# Reading an antibody interface on a SpoVG family protein

A phenylalanine on a β-strand, with several arginines around it, marks the site examined here on a SpoVG family protein from Rhizobiaceae. The binder is an antibody Fv. Every structure and outcome below is computed, not measured.

Target sequence: MQITDFKTIDEPSGGHRAIAVFDLELTDECRLYGLRLLRMRDGRLLTFAPQSGYRRVASFATPLAERITRLALDQYEALTAYDRIRAA

Starting antibody: VH: QVQLQQSGPRLVRPSQTLSLTCAISGDSVSSSDVAWSWIRQSPSRGLEWLGRTYYSSSWYNDYAVSVKSRITVNPDTSRNQFTLQLNSVTPEDTALYYCARGEPGDLGDQRPLDYWGQGTLVTVSS VL: QSALTQPASVSGSPGQSITISCTGTSSDIRYYGFVSWYQQHPDKAPKVLLYEVDQRSSGVSSRFSGSKSGNTASLTISGLQAEDQADYHCSSVGKDERSVFGGGTKLTVL

Modelled complex:
């Protein structure tokens, strides 16, 4: 399971913040595109599958969703630490 | 403003089909950012979401597992309405039926029901 | 059937704060964590108070607030008033796009 095409963003999503968009190679045989990492108002970090209005194109059971979020957070922390060094 | 007006028979015999209509004003049933639901309420079961219809590049339905074999929710774009059909009713289907509009929350999968019809008490009895 | 559990009743006196809990039983509801709250007075349709746990619907008093910890969402009503006497329902959406309601809580204002 591998994250690809990871981009940091800073966009409002209601009262939450969308902080990254990425793609996911779930298995050698399955890829998902346009997942989002959100910082919730309560401080939780959650990963969301892409949607169009009420139509979700994928959903995850909690154990998988937690693994995806951990991978996304690791990428986010690596990129934001790198960007902070470059901005200095 | 959005208003939902319900109509349909209030008495249905066992084994027949319960049919209700929800007329929409101030919005379109084919709006791609909303869903149109039926909910019922009884003293023994409380509120029960039954199903919905919505448009997202195509028409989709989602139905509660408890009624999935008997329910159909259909849009009618020409009359700007949506309908409930519940087949093979029993006295346990006696309830106050509501239609309601839901829109995506900020994350697209949160569905608060922000406008409700007035309710229709349907009795299933011989 | 009901993946959301609420207490059957709660009571409070005017001016107090009360809390109504809503506990999920499915991993999909727990992960998404999105809970809406509805107020229903006798003989009226439910009215949405909160969505996405803590977002107040338009025109809803700031006396109504929401939170979630783990699998339990909470509705808190501060400065309790007589008109708050009503039924309160929580609701969520699972991974299969099905909506679910809690069993409902009757609030009595003493």
């Amino acid at each position: 399971m591998q994250i690809t095409d990871f981009k940091t963003i800073d966009e409002p999503s209601g009262g939450h913040r969308a902080i990254a968009v990425f793609d996911l190679e779930l298995t050698d045989e399955c890829r998902l595109y346009g997942l989002r990492l959100l910082r919730m108002r309560d401080g939780r970090l959650l990963t969301f599958a892409p949607q169009s209005g009420y139509r979700r194109v994928a959903s995850f059971a909690t154990p998988l969703a937690e693994r995806i979020t951990r991978l996304a957070l690791d990428q986010y922390e690596a990129l934001t630490a790198y960007d902070r060094i470059r901005a200095a | 403003q959005v208003q939902l007006q319900q109509s349909g028979p209030r008495l249905v015999r066992p084994s027949q089909t319960l049919s209700l209509t929800c007329a929409i004003s101030g919005d379109s049933v084919s709006s791609s950012d909303v869903a149109w639901s039926w909910i019922r309420q009884s003293p023994s079961r409380g509120l029960e979401w039954l199903g919905r219809t919505y448009y997202s590049s195509s028409w989709y339905n989602d139905y509660a597992v408890s009624v999935k074999s008997r329910i159909t929710v259909n849009p009618d774009t020409s009359r700007n309405q949506f309908t409930l059909q519940l087949n093979s009713v029993t006295p346990e289907d006696t309830a106050l039926y509501y239609c309601a509009r839901g829109e995506p929350g900020d994350l697209g999968d949160q569905r608060p029901l922000d406008y409700w019809g007035q309710g229709t008490l349907v009795t299933v009895s011989s | 059937q009901s993946a959301l559990t609420q207490p059957a009743s709660v009571s409070g006196s005017p001016g107090q704060s009360i809390t109504i809990s809503c506990t999920g039983t499915s991993s999909d509801i727990r992960y998404y964590g999105f809970v809406s709250w509805y107020q229903q007075h006798p003989d009226k349709a439910p009215k949405v108070l909160l969505y996405e746990v803590d977002q107040r619907s338009s025109g809803v008093s700031s006396r109504f607030s929401g939170s979630k910890s783990g699998n339990t969402a909470s509705l808190t009503i501060s400065g309790l008033q007589a008109e708050d006497q009503a039924d309160y329902h929580c609701s969520s959406v699972g991974k299969d796009e099905r909506s679910v309601f809690g069993g409902g809580t009757k609030l009595t204002v003493l």

Antibody residues carry H: for the heavy chain or L: for the light chain, and target residues have no prefix. Numbering is sequential along each chain. Each mutant is made from and compared with the current lead, initially the starting antibody.

## 1. H:D109→L and H:R111→K

Problem: In CDR-H3, H:D109 forms a salt bridge with R56, while H:R111 rests against Y54 and hydrogen-bonds to its backbone. What follows when they become leucine and lysine?

Solution: Predicted affinity holds about level, and the current lead stays. Leucine meets F48, and lysine finds no steady partner. New hydrogen bonds, from H:D106 to S13 and from the H:L107 backbone to Q51, may offset the losses.

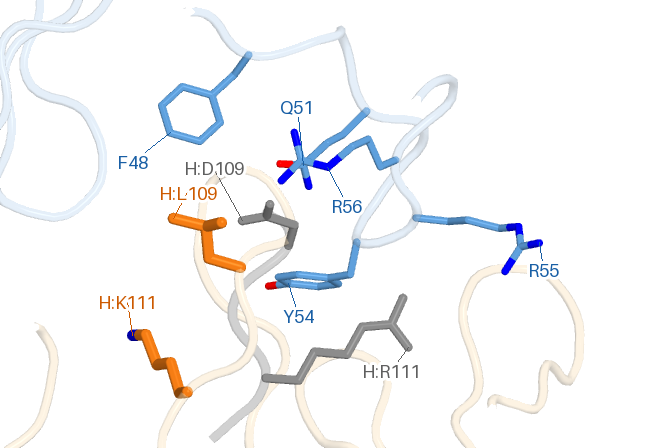
H:D109→L and H:R111→K near F48, Y54 and R56, with old side chains gray, new ones orange and target residues blue. These views use one predicted model apiece and draw its polar contacts as dashes; the description keeps to bonds found in a majority of the models.

## 2. H:D33→M

Problem: H:D33 in CDR-H1 only grazes Y54. How does methionine fare here?

Solution: It underperforms in silico and is dropped. The mutant cannot be placed reliably on the target, and so faint an original contact does not explain the loss.

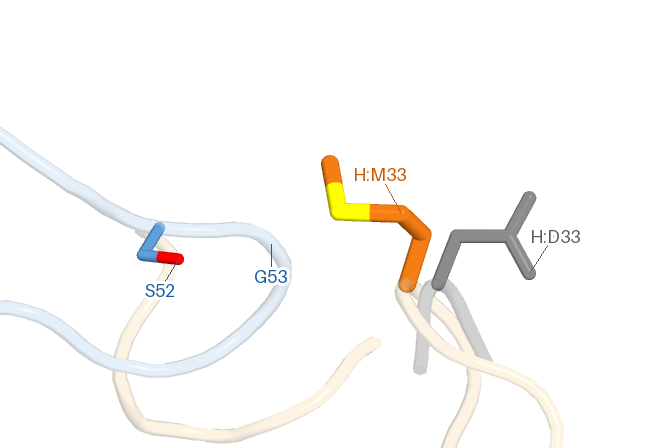
H:D33→M near S52 and G53, with the mutant superimposed on the earlier pose.

## 3. L:Y31→A

Problem: L:Y31 in CDR-L1 lies against L46, T62 and A65 and hydrogen-bonds to T69 and the T47 backbone. What does alanine do?

Solution: Predicted affinity falls, so tyrosine stays. No dependable binding geometry emerges. A methyl group is probably too small to span strand and helix as the ring does.

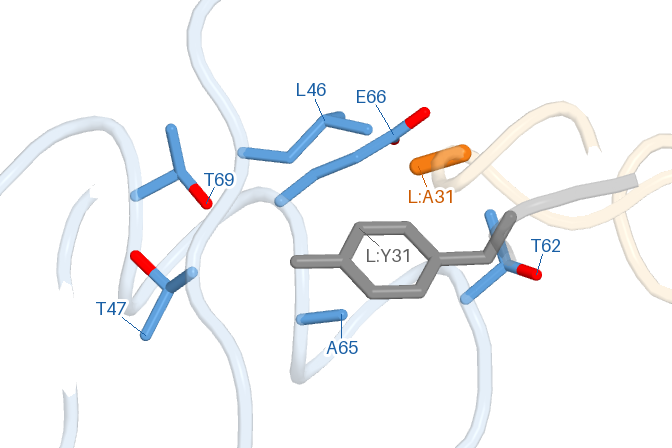
L:Y31→A with L46, T47, T62, A65 and T69.

## 4. L:F34→Y

Problem: L:F34 in CDR-L1 contacts M40 and F48. Does tyrosine's extra hydroxyl matter?

Solution: The mutant comes out behind in the prediction and is set aside. Its placement is uncertain, but a hydroxyl may be costly to bury beside these nonpolar side chains.

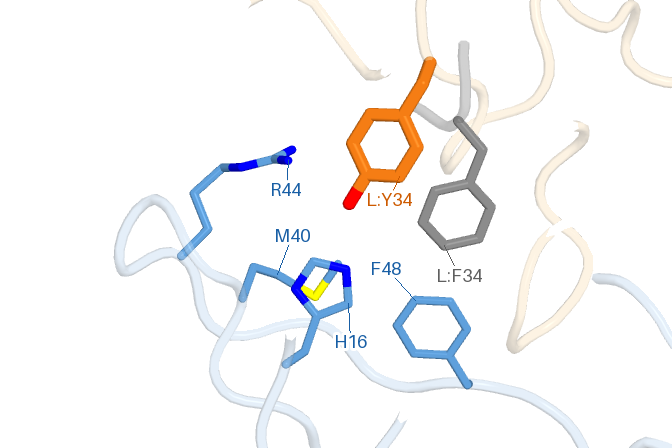
L:F34→Y with H16, M40, R44 and F48.

## 5. L:K95→D

Problem: L:K95 in CDR-L3 makes only glancing contact with R56 and S59. What happens when aspartate reverses its charge?

Solution: Predicted affinity rises, and this mutant becomes the current lead. Aspartate sits against A61 and hydrogen-bonds to both the backbone and side chain of T62. A short carboxylate plausibly suits this start of a helix, where backbone amides are typically free to donate hydrogen bonds.

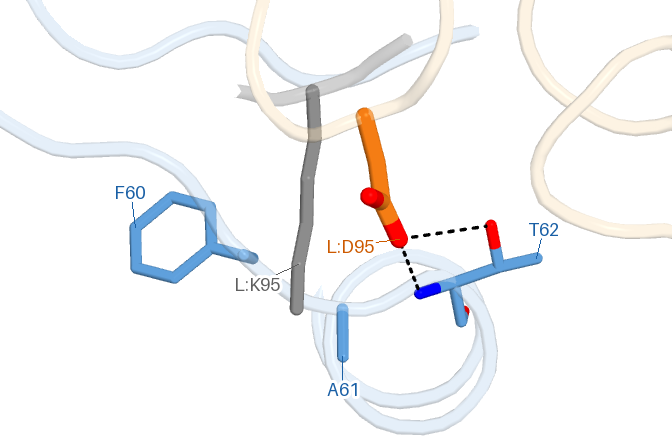
L:K95→D near F60, A61 and T62, with the old binder superimposed on the new pose.

## 6. L:R30→G

Problem: L:R30 in CDR-L1 brushes R44 and E66. What is the effect of glycine, which has no side chain?

Solution: The mutant outperforms the current lead in silico and replaces it. Glycine only skims R44, while L:Y31 loses contact with E66 and L:F34 with F48. The contacts do not explain the gain, though less positive charge near R44 or a freer loop might contribute.

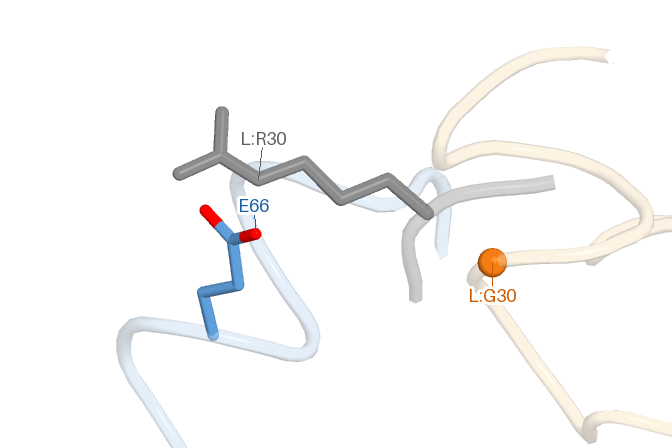
L:R30→G beside E66.

## 7. H:Y54→F

Problem: In the current lead, H:Y54 of CDR-H2 leans on R55 and hydrogen-bonds to it. How does phenylalanine compare?

Solution: The two are about even in the prediction, and tyrosine is retained. The hydrogen bond goes but the ring still meets R55, suggesting that the hydroxyl adds little.

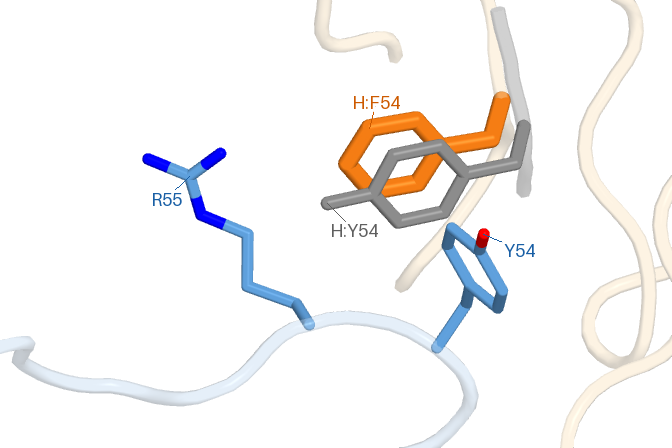
H:Y54→F beside target residues Y54 and R55.

## 8. H:L107→F

Problem: H:L107 in CDR-H3 touches R36, F48 and Q51, and its backbone hydrogen-bonds to S13. What does a bulkier phenylalanine bring?

Solution: Predicted affinity is essentially unchanged, so leucine stays. The ring touches the same residues, the backbone bond shifts to Q51, and H:D106 also bonds to Q51. This looks like an exchange of comparable contacts.

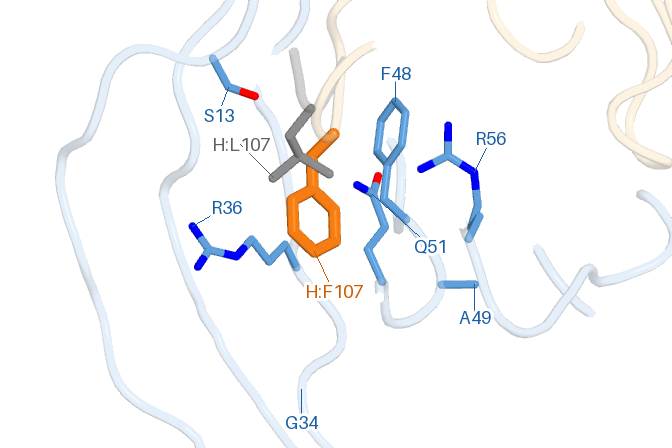
H:L107→F with S13, R36, F48 and Q51.

## 9. H:G108→E and L:G33→D

Problem: H:G108 in CDR-H3 hydrogen-bonds to H16 through its backbone, and L:G33 in CDR-L1 hardly reaches R44. What if they become glutamate and aspartate?

Solution: The pair comes out ahead in the prediction and is carried forward. H:E108 forms a salt bridge with R36, hydrogen-bonds to S13 and lies along L38 and F48. L:D33 pairs with R44, despite the like charge of nearby D42. Meanwhile, H:L107 leaves S13 and R36 for Y54 and R55. Matching arginines with acids is the likely benefit, but neither mutation can be credited alone.

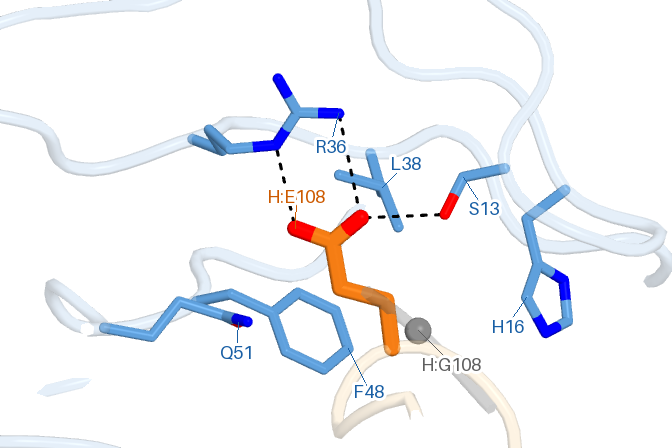
H:G108→E with S13, R36, L38 and F48.

## 10. H:Y54→F in a new background

Problem: With those acids in place, H:Y54 still contacts and hydrogen-bonds to R55. How does phenylalanine fare now?

Solution: It is again roughly a tie in silico, and the current lead stands. The ring stays against R55 without the hydrogen bond, further evidence that the hydroxyl is dispensable.

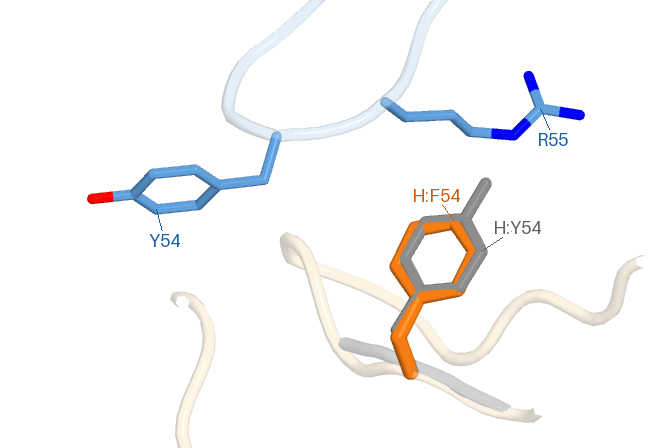
H:Y54→F with the target's Y54 and R55.

## 11. H:Y60→D and L:Y31→M

Problem: H:Y60 in CDR-H2 rests on R55. L:Y31 contacts L46, T62 and A65, bonds to the T47 backbone, and uses its own backbone to bond to R44. What do aspartate and methionine, respectively, do?

Solution: Predicted affinity falls sharply, and both are discarded. H:D60 gains a salt bridge with R55, and L:M31 keeps the old contacts except the T47 bond. Elsewhere, H:S32 parts from Y54, H:Y54 stops packing against R55, and H:S56 loses its bond to S52. A loosened hold on this target loop may outweigh the new salt bridge, although either mutation could be responsible.

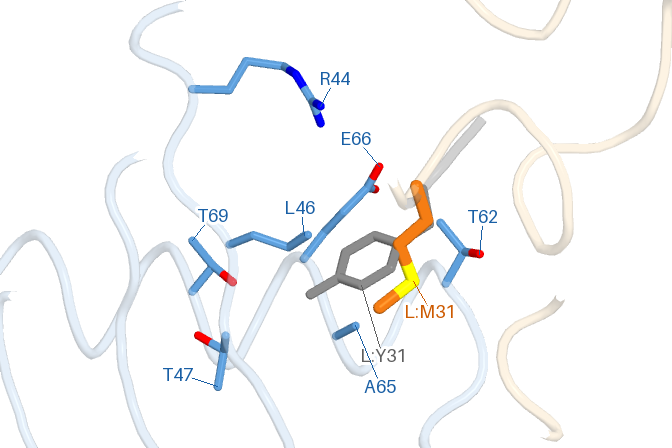
L:Y31→M with R44, L46, T47, T62 and A65.

## 12. L:Y31→H

Problem: L:Y31 reaches from L46 and T47 across to T62 and A65. What happens with histidine's smaller ring?

Solution: Predicted affinity barely moves, and tyrosine remains. Histidine gives up L46, T47 and A65 but keeps the R44 backbone bond, and it both touches and hydrogen-bonds to T62. New backbone bonds join L:S26 to T62 and H:E108 to H16. These gains may compensate, so the T47 bond appears replaceable.

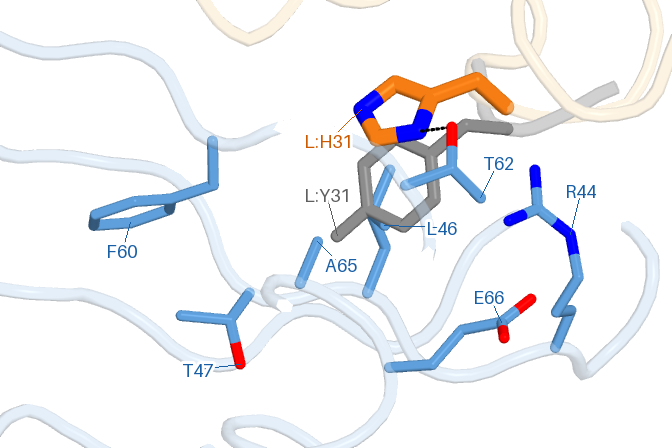
L:Y31→H with R44, L46, T47 and T62.

## 13. H:L107→T and L:D96→N

Problem: H:L107 now contacts Q51, Y54, R55 and R56, with a backbone bond to R56. L:D96 in CDR-L3 just grazes S59. How do threonine and asparagine, respectively, compare?

Solution: The mutant draws about level in the prediction and is not adopted. Threonine contacts only R56, keeping the backbone bond and adding a side-chain one, while asparagine has no lasting contact. The added bond may balance the lost packing.

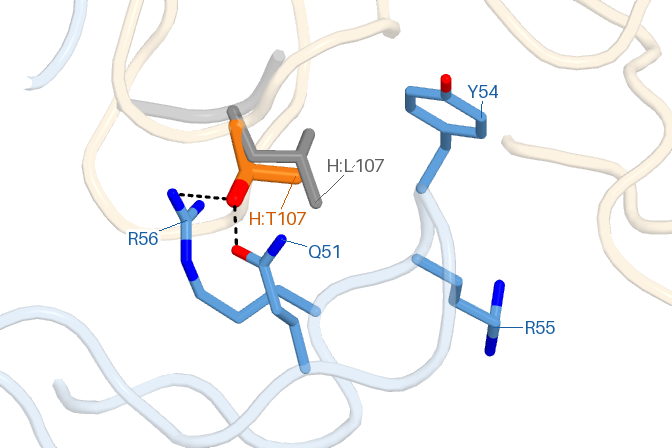
H:L107→T with Q51, Y54, R55 and R56.

## 14. H:S56→M

Problem: H:S56 in CDR-H2 sits against Y54 and hydrogen-bonds to the backbones of S52 and Y54. What does methionine change?

Solution: It underperforms in silico by a wide margin, so serine stays. No trustworthy pose is found. Methionine lacks the hydroxyl and is probably too long to fit so close to the target's backbone.

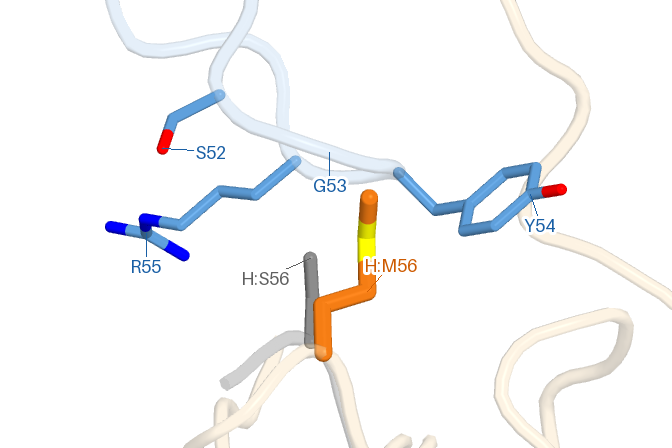
H:S56→M near S52, G53, Y54 and R55, with the mutant overlaid on the earlier pose.

## 15. H:L107→Y and L:Q55→W

Problem: H:L107 lies among Q51, Y54, R55 and R56, and L:Q55 in CDR-L2 touches R41. What comes of tyrosine at the first position and tryptophan at the second?

Solution: This pair comes out behind in the prediction and is left out. Tyrosine keeps the R56 backbone bond but packs only against Y54. Tryptophan touches R41 and G15, while L:E52 loses its salt bridge with R41. The larger rings may disturb their neighbors, though their effects cannot be separated.

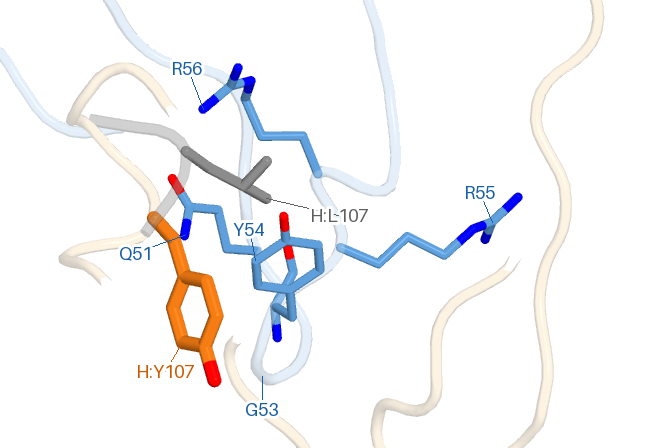
H:L107→Y with Q51, Y54, R55 and R56.

## 16. L:Y32→D

Problem: L:Y32 in CDR-L1 rests against F48. How does aspartate do in its place?

Solution: Predicted affinity falls steeply, and the mutation is rejected. Aspartate merely brushes L46, and L:F34 also loses F48. The L:Y31 backbone bond to R44 goes too, although L:S26 gains one to T62. A small charged group is presumably a poor partner for this nonpolar patch.

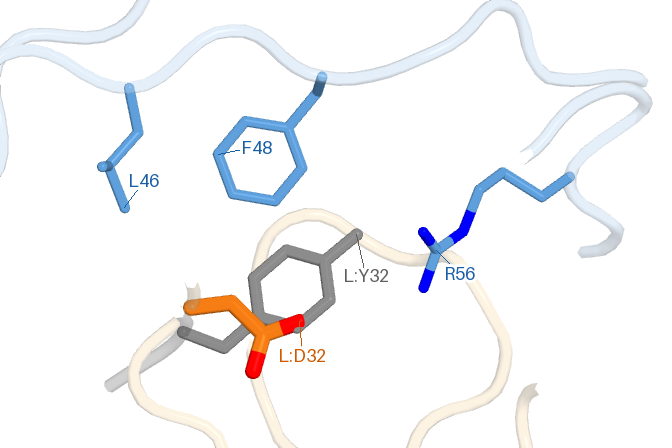
L:Y32→D with L46, F48 and R56.

## 17. L:Y32→W

Problem: What if L:Y32, in contact with F48, becomes tryptophan instead?

Solution: The mutant underperforms in silico, and tyrosine is kept. Tryptophan reaches both F48 and L46, and L:Y31 gains contact with E66, so the contacts alone do not explain the decline. The wider ring may fit with some strain.

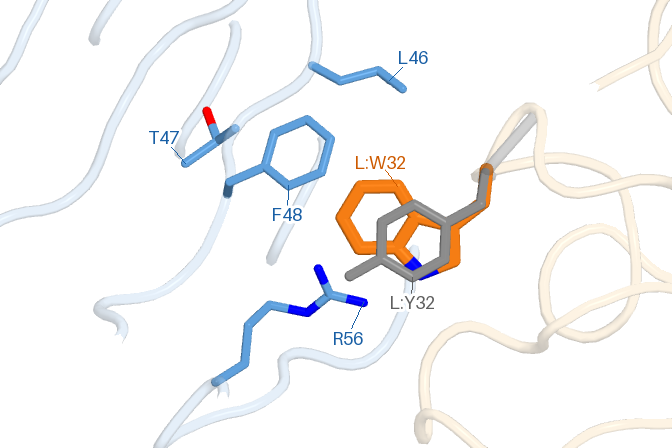
L:Y32→W with L46, T47, F48 and R56.

## The resulting design

Mutant 9 is the best overall, carrying L:K95→D, L:R30→G, H:G108→E and L:G33→D. It comes out far ahead of the starting antibody in the prediction, with moderate confidence in the modelled interface.

Final sequence: VH: QVQLQQSGPRLVRPSQTLSLTCAISGDSVSSSDVAWSWIRQSPSRGLEWLGRTYYSSSWYNDYAVSVKSRITVNPDTSRNQFTLQLNSVTPEDTALYYCARGEPGDLEDQRPLDYWGQGTLVTVSS VL: QSALTQPASVSGSPGQSITISCTGTSSDIGYYDFVSWYQQHPDKAPKVLLYEVDQRSSGVSSRFSGSKSGNTASLTISGLQAEDQADYHCSSVGDDERSVFGGGTKLTVL

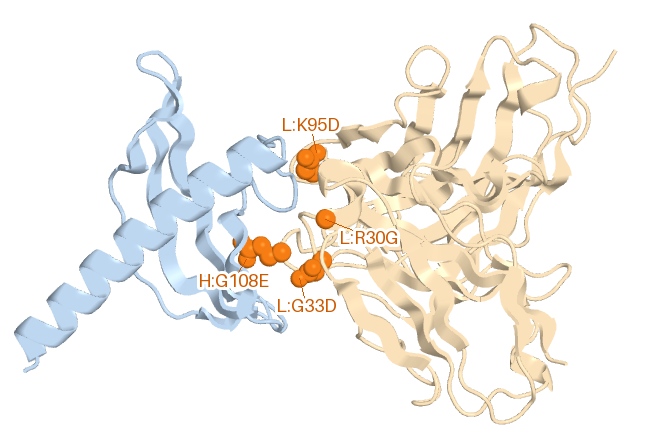
The whole final complex, with the target pale blue, the binder pale orange and side chains that differ from the start as orange spheres.

## What this target wants from a binder

The predictions favor acids with specific partners: L:D95 at T62 and, tested only together, H:E108 at R36 and L:D33 at R44. In the final model, L:E52 and L:D54 also pair with R41, and L:E97 with R56, though none of these is varied. Glycine is preferred to arginine at L:30.

Around F48, they favor aromatic rings of a particular size and polarity: tyrosine at L:32 and phenylalanine at L:34. Beside T62, L:31 accepts tyrosine or histidine. Along the loop from S52 to R56, a small hydrogen-bonding serine suits H:56, either tyrosine or phenylalanine serves at H:54, and H:107 tolerates some variety.

The predictions argue against methionine at H:33 or H:56, alanine at L:31, tyrosine at L:34, and aspartate or tryptophan at L:32. They also disfavor H:Y60→D combined with L:Y31→M, and H:L107→Y combined with L:Q55→W. Overall, they favor adding negative charge where it meets an arginine or another hydrogen-bond donor while leaving the aromatic contacts intact.